# A nanobody's interface with a rust fungus hydrophobin

The target was a hydrophobin from Puccinia graminis f. sp. tritici.

Target sequence: MKLSTTSFGIPMVILLFQLQASQVASFGCVNAGQDFPYPHCASKVRQESYSDGERIDVVDLIAAPWNGDFHYCDKDPFKTEACCKTDNPEFSVTKLILPDICHRPDGTRLLLN

Starting nanobody, numbered sequentially along the chain: QVQLVESGGGLVQAGGSLRLSCAVSGRTFSTKAMGWFRQAPGKEREFVAGINWDGGITYVADSAKGRFTISRDNAKNSVYLQMDSLKPEDTALYYCAASKNGRYIFFIVSSPYTYWGQGTQVTVSS

A model of the two together, with the target as the first chain:
Amino acid sequence: MKLSTTSFGIPMVILLFQLQASQVASFGCVNAGQDFPYPHCASKVRQESYSDGERIDVVDLIAAPWNGDFHYCDKDPFKTEACCKTDNPEFSVTKLILPDICHRPDGTRLLLN
Amino acid sequence: QVQLVESGGGLVQAGGSLRLSCAVSGRTFSTKAMGWFRQAPGKEREFVAGINWDGGITYVADSAKGRFTISRDNAKNSVYLQMDSLKPEDTALYYCAASKNGRYIFFIVSSPYTYWGQGTQVTVSS
């Protein structure tokens, strides 16, 4: 194997990989308030339609994945960090009541548009 | 097929208490989110309280906060509404409701709830 190409191939790949890894966002719920300890990732608001013609704004939540060190929300559509009252691994609530069920990690009410 | 039957309503003096029960028949009670709604004459049906499938979290409407408590007993296929410090404005027909999907917790509108009881009357005299 010729080592003359490793100075561009191997080191550059290692550096790019390290830079990508350093950009992973992280969070926890220690500052979210004592009633909101459970890390989740919230989806964008979606509309759910019902047979009576009503359309209701809904937010889906999943338990925030853990990488061994911290929780993170990095996969569409679940990119919003949330700290919730329940440890259910998967649930949905109306947009209207979401701020009463989940807070942001900084302890403010989780309001979505 | 799911049937919901409410009981425990009646006439009570203001400041008194009642406990409503909702007996649920059919398979899959333990997978459903449950709610209580009420309707006074001439008013729209309104949300009172909700409980997730395992009872781990509840939500009570602002008009009933601190006075009403929802609970469930999955072994008895039952949901309860304990109503304390009753007021004349609590007078209504109270409905038990169930969603098809237990992951829908704390919906405060009726459309997600697909199964309904016939209601039990609560009358609070001054």

All structures and binding changes here reflect a model's assessment of each variant's interface, and none was measured.

## CDR2 and the CDR3 loop

With the starting nanobody as the reference, D54->Y + Y59->V + F106->L + F107->L was predicted to bind far more weakly. In the reference, binder Y59 lay against target I97 and D100 and hydrogen-bonded to D100. Binder F106 met target I97, binder F107 met target T94, and binder D54 only grazed target N88. The model could not place the variant reliably. Losing so much aromatic surface may have mattered, but no single change could be blamed.

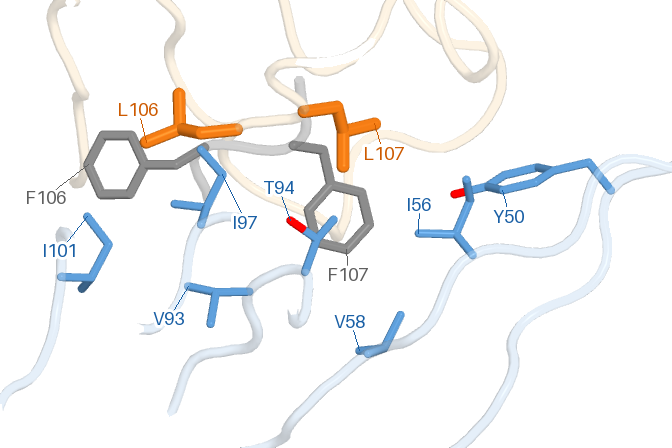
F106->L + F107->L, with old side chains in gray, new ones in orange, and target residues including V93, T94 and I97 in blue. Here and below, any dashes link polar atoms that lie close in one sampled model; the discussion ignores those that don't recur across predictions.

I105->W + F106->I + I108->Y was less likely to bind, by the model. Binder I105 had rested on target F91 while pairing its backbone with target S92, and binder F106 and I108 had covered the target's helical L96 and I97. No dependable arrangement emerged for this design. The new side chains were still largely hydrophobic, which suggests that shape mattered too.

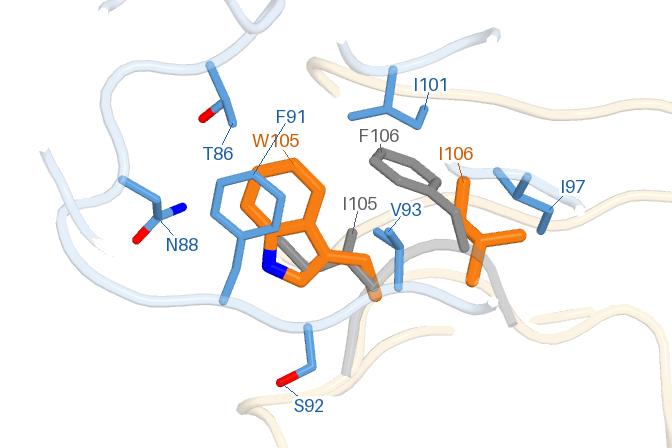
I105->W + F106->I near target F91, S92, V93 and I97.

Predicted binding was stronger with I105->L + S110->R + S111->G + P112->S, which became the reference. Binder L105 kept the contacts with target F91 and S92 and added V93, perhaps because leucine branches farther from the backbone. Binder R110 found no steady partner, G111 gave up a hydrogen bond to target D52, and S112 retained target Y50 but not I56. Nearby, binder F106 gained target I56 and binder V109 gained target Y50, while binder I108 lost target I97. The loop appeared to have resettled, and the credit belonged to the group.

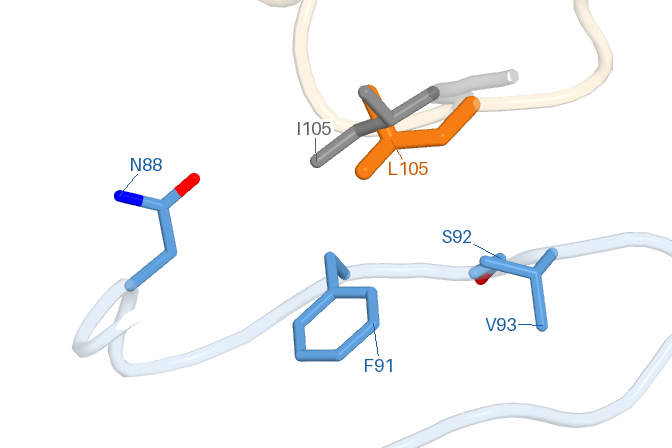
I105->L beside target N88, F91, S92 and V93.

## The CDR2 flank and the paired strand

The single change I57->T was expected to hurt greatly. Binder I57 had nestled between target K85 and T86, in a loop, and target I101, in a helix. Threonine keeps isoleucine's branch point but is shorter and carries a hydroxyl. The variant had no reliable modelled position, so lost nonpolar contact was only a plausible explanation.

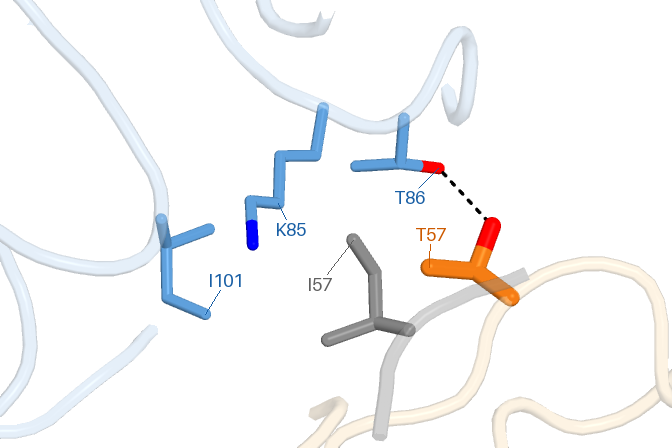
I57->T among target K85, T86 and I101.

S112->P made predicted binding much weaker. Binder S112 had leaned on target Y50, and with proline the model could not settle on a complex. Yet proline had occupied this position in the starting nanobody, touching target Y50 and I56. Its rigid backbone may have become unsuitable once its neighbours changed, a reminder that a residue's value depends on the loop around it.

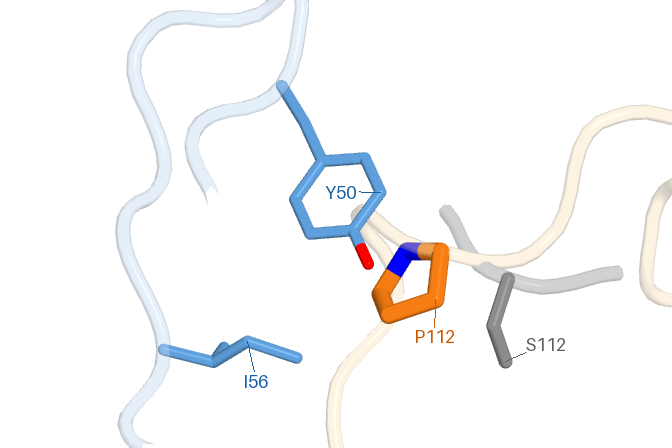
S112->P next to target Y50 and I56.

The design carrying L105->D was far less likely to bind, by the model. Binder D105 preserved the backbone hydrogen bond to target S92 but lost leucine's contacts with target F91 and V93. Elsewhere, binder W53 lost a hydrogen bond to target N88, and binder I108 regained target I97. Backbone pairing was apparently not enough, probably because a carboxylate is costly to pull out of water and set against a hydrophobic patch.

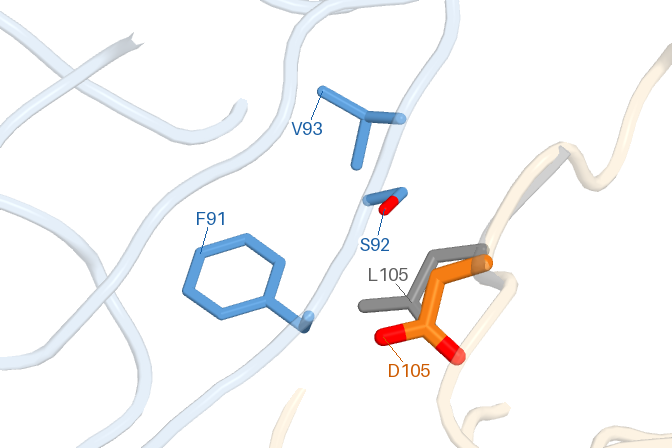
L105->D at target F91, S92 and V93.

Y59->F + R103->L + F107->L + V109->T was predicted to bind much more weakly. The changes removed the hydroxyl of binder Y59, a residue hydrogen-bonded to target D100, and the charge of binder R103, which had formed a salt bridge with target E90. They also shrank binder F107, beside target I97, and put a polar group at binder 109, beside target Y50 and I56. Any of these could have contributed, and the modelled complex was too uncertain to say which.

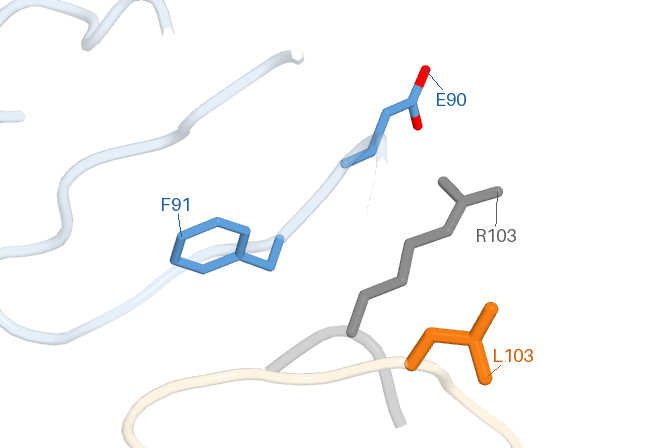
R103->L near target E90 and F91, with the variant overlaid on the reference's pose.

For I57->L + Y59->W + Y104->V + L105->I, predicted binding was far weaker. Binder I57 and Y59 had engaged the target's loop at T86 and its helix around D100, while binder Y104 and L105 had lain along the target strand from F91 to V93. The model gave no trustworthy placement. Reshaping both areas at once may have spoiled the fit, even though most of the swaps were chemically mild.

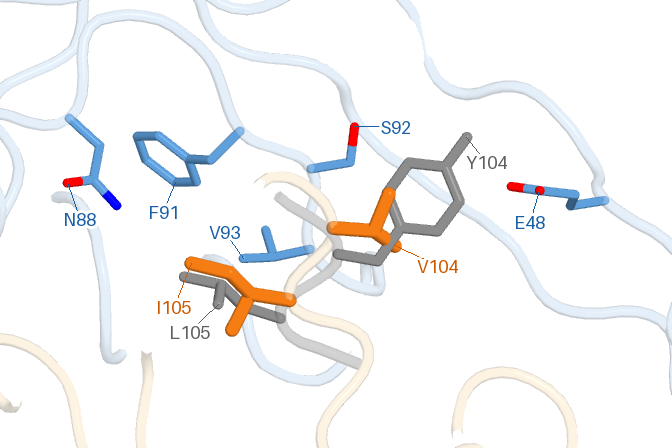
Y104->V + L105->I near target E48, F91, S92 and V93.

## The strands around target E48 and Y50

F106->E was expected to hurt. The ring of binder F106 had spread across target Y50, I56, V58, S92, V93 and T94. Glutamate still reached target Y50 and T94 and hydrogen-bonded to Y50, but let go of the rest. Hydrogen bonds from binder W53 to target N88 and binder Y59 to target D100 also disappeared. The new polar bond seemingly could not repay the loss of broad hydrophobic contact.

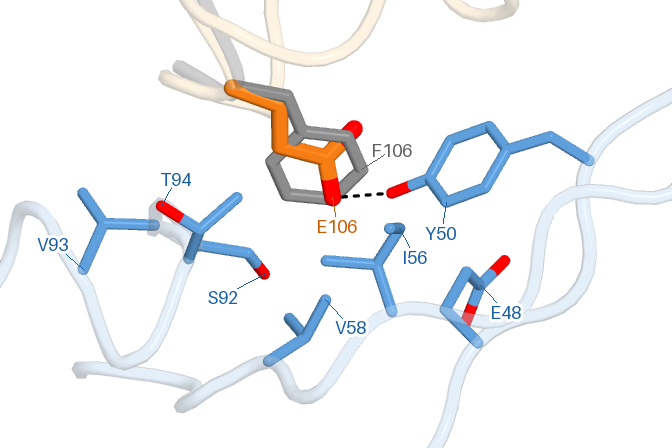
F106->E among target Y50, I56, V58, V93 and T94.

W53->S + Y104->R + S112->A was predicted to bind more tightly and was carried forward as the reference. Binder Y104 had rested against target S92, whereas R104 formed a salt bridge with target E48, although it also approached the positive target R46. Binder A112 kept the contact with target Y50, and binder S53 gave up the hydrogen bond to target N88. The salt bridge was an attractive explanation, but the arginine was never tested alone.

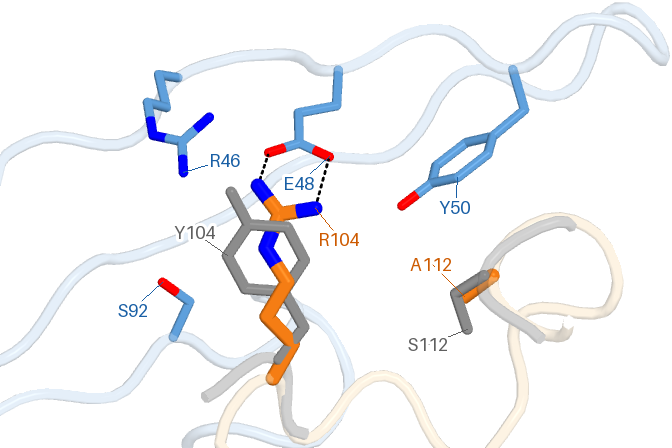
Y104->R + S112->A with target R46, E48, Y50 and S92.

With G111->Y, the nanobody was less likely to bind, by the model. Binder G111 had made a backbone hydrogen bond to target E54. Tyrosine instead lay against target Y50, D52 and E54 and hydrogen-bonded to D52, while binder A112 lost target Y50. The added contact brought no benefit, possibly because glycine's small size and flexibility had let this stretch of backbone sit close to the target.

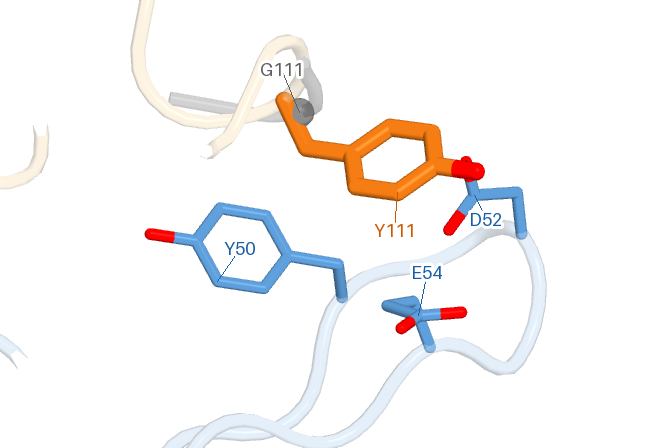
G111->Y beside target Y50, D52 and E54.

Predicted binding fell sharply with L105->V + F106->I + R110->K + G111->V. Binder V105 held target S92 and V93 but no longer reached F91. Binder I106 kept only target T94 from the broad patch that phenylalanine had covered. Binder V111 traded the backbone bond to target E54 for contact with Y50 and D52, and binder K110 had no steady partner. The smaller side chains at 105 and 106 probably left hydrophobic surface uncovered, though their effects were not isolated.

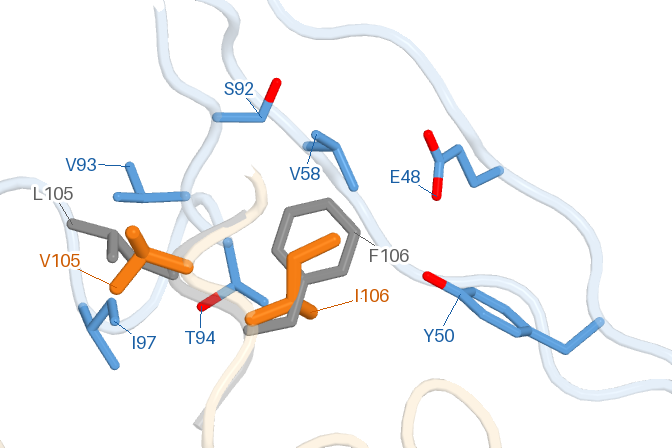
L105->V + F106->I near target Y50, V58, S92, V93 and T94.

L105->I + V109->I + R110->G was expected to hurt a great deal. Binder I105 had the same target partners as leucine, and binder I109 kept target Y50 and I56 while adding E54. Binder G110 lost only arginine's faint touch on target E54. These contacts did not explain so large a drop.

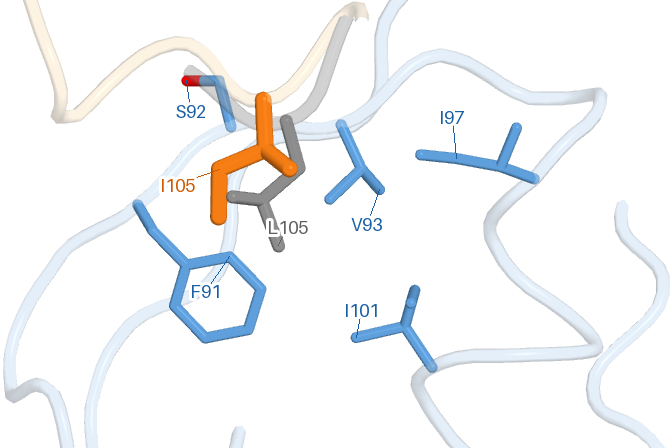
L105->I with target F91, S92, V93, I97 and I101.

## The target helix and the acidic rim

By the model, Y59->G + R103->V + G111->Q was much less likely to bind. Glycine removed the binder Y59 side chain from target I97 and D100. The other changes altered residues that had bonded through their backbones, binder R103 to target S92 and binder G111 to target E54. The variant could not be positioned with confidence, so whether those bonds survived was unknown.

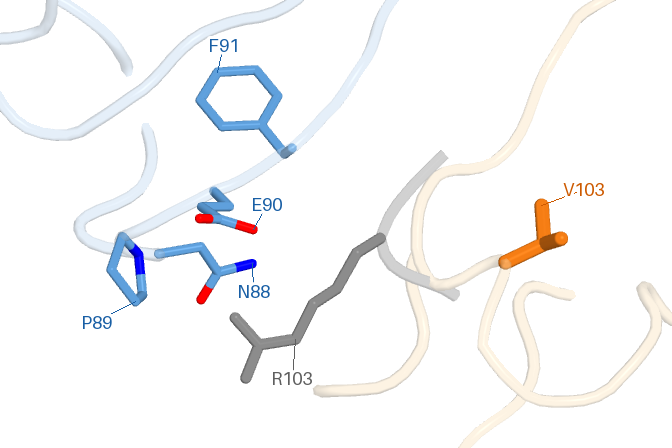
R103->V near target N88, P89, E90 and F91, with the variant superimposed on the reference's pose.

I108->T was expected to help, and this design became the reference. Binder I108 had pressed against target L96, whereas threonine only skimmed target E54, L96 and I97. Meanwhile, binder R110 gained a backbone hydrogen bond to target E54. Since the change came alone, the gain could be assigned to it. A smaller, more polar residue by the helix may have let the next stretch of the loop settle toward target E54.

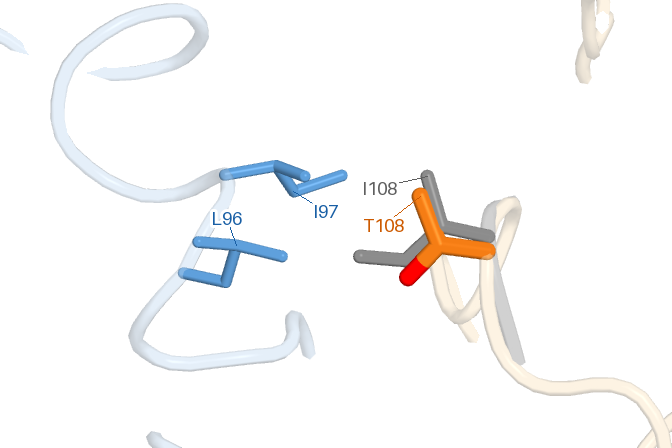
I108->T beside target L96 and I97.

R103->Q + L105->T + R110->L gave far weaker predicted binding. Binder Q103 exchanged the salt bridge with target E90 for a hydrogen bond to target N88. Binder T105 kept its backbone pairing and added a hydrogen bond to the backbone of target S92, but lost target F91 and V93. Binder positions 110 and 111 both lost their backbone bonds to target E54. New contacts from binder I57 to target F91 and binder F106 to target Y50 evidently did not compensate.

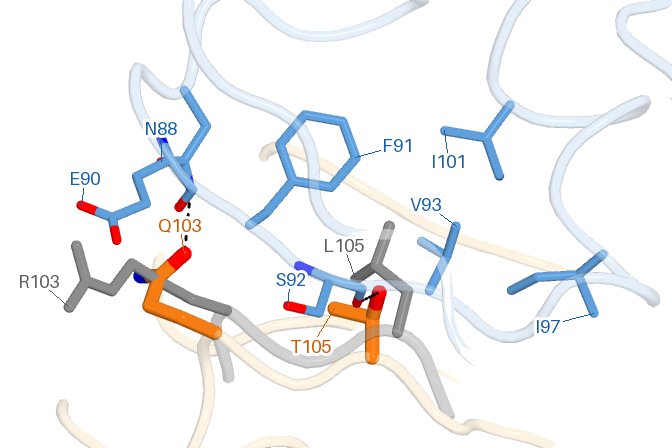
R103->Q + L105->T along target N88, E90, F91, S92 and V93.

The design with I57->L was predicted to bind more weakly. Binder I57 had spanned target T86 and I101, while leucine touched target K85 and T86 and left the helix. Because the two side chains are isomers, the result pointed to shape. Together with the larger loss for threonine, it suggested that this site favored both nonpolar bulk and isoleucine's branching.

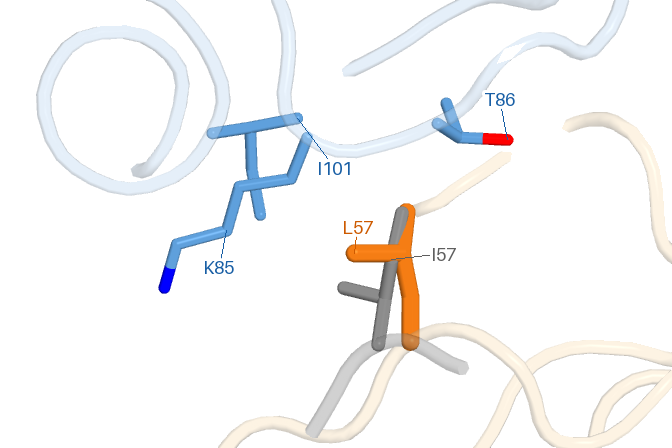
I57->L among target K85, T86 and I101.

R103->D + L105->F + A112->M was far less likely to bind, by the model. Binder D103 lost both the salt bridge with target E90 and the backbone bond to target S92, perhaps through repulsion from E90. Binder M112 only brushed target Y50. Binder F105 extended its contacts to target T86 and I101 and added a backbone bond to target T94, and binder F106 gained target Y50. Any merit of phenylalanine at 105 could not be separated from the accompanying losses.

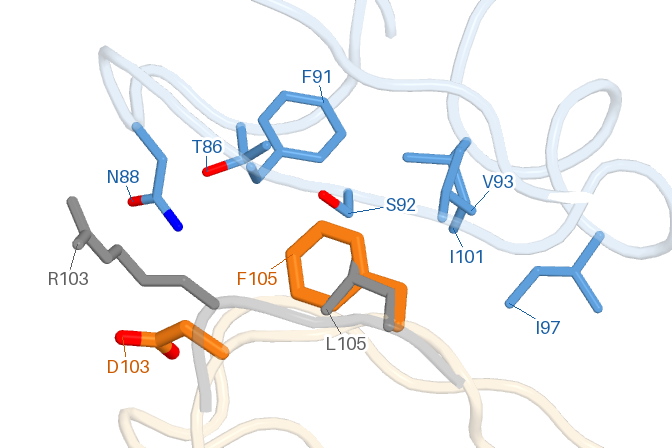
R103->D + L105->F near target T86, N88, F91, S92, V93 and I101.

Predicted binding was weaker for T108->D + G111->R + A112->D. Binder R111 lay against target Y50 and formed salt bridges with target D52 and E54, but the backbone bonds from binder 110 and 111 to E54 were gone. Binder D108 met the nonpolar target I97, and binder D112 scarcely reached target Y50. Binder R104 was no longer close to target R46. The favorable charge pairs may have been outweighed by lost backbone bonds and poorly placed carboxylates.

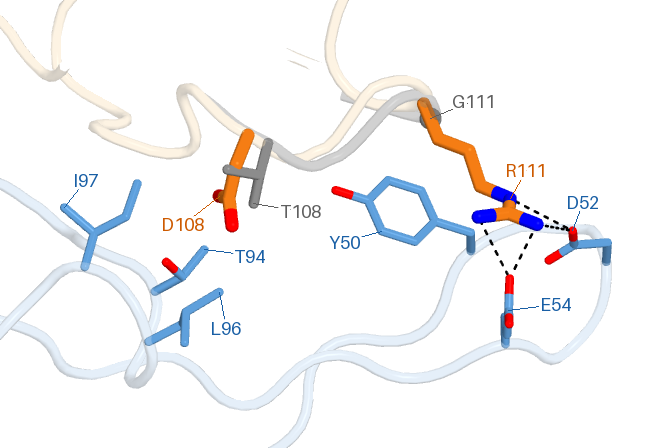
T108->D + G111->R with target Y50, D52, E54, L96 and I97.

## The whole interface

The best design was the reference established by I108->T. Relative to the start it carried W53->S + Y104->R + I105->L + I108->T + S110->R + S111->G + P112->A. It was predicted to bind far more tightly than the starting nanobody, and its interface was modelled with confidence.

Final sequence: QVQLVESGGGLVQAGGSLRLSCAVSGRTFSTKAMGWFRQAPGKEREFVAGINSDGGITYVADSAKGRFTISRDNAKNSVYLQMDSLKPEDTALYYCAASKNGRRLFFTVRGAYTYWGQGTQVTVSS

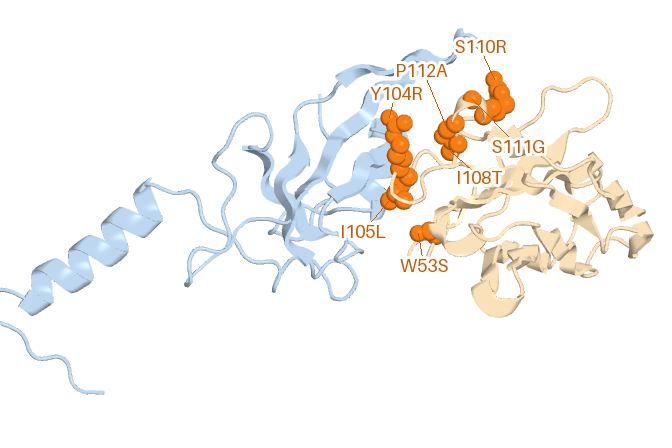
The final complex, with the target in pale blue, the binder in pale orange and side chains that differ from the start as orange spheres.

The predictions favored a hydrophobic CDR3 centre held along the target's strand by backbone bonds from binder 103 and 105 to target S92. Leucine at binder 105 covered target F91 and V93, phenylalanine at binder 106 spanned target I56, V58 and S92 to T94, and valine at binder 109 met target Y50 and I56. On the helix side, the model preferred isoleucine at binder 57, against target T86 and I101. The aromatic binder residues Y59 and F107 stayed against target I97, although they were only ever changed in groups.

Around that centre, the favored design placed arginines at binder 103 and 104, opposite target E90 and E48. It kept small residues later in the loop: threonine at 108, glycine at 111 with its backbone bonded to target E54, and alanine at 112 against target Y50. The predictions disfavored acidic residues at binder 105 and 106, threonine or leucine at 57, bulky side chains at 111, and proline at 112 in the altered loop. Designs that gained hydrogen bonds or salt bridges while giving up hydrophobic cover or backbone bonds were predicted to bind more weakly.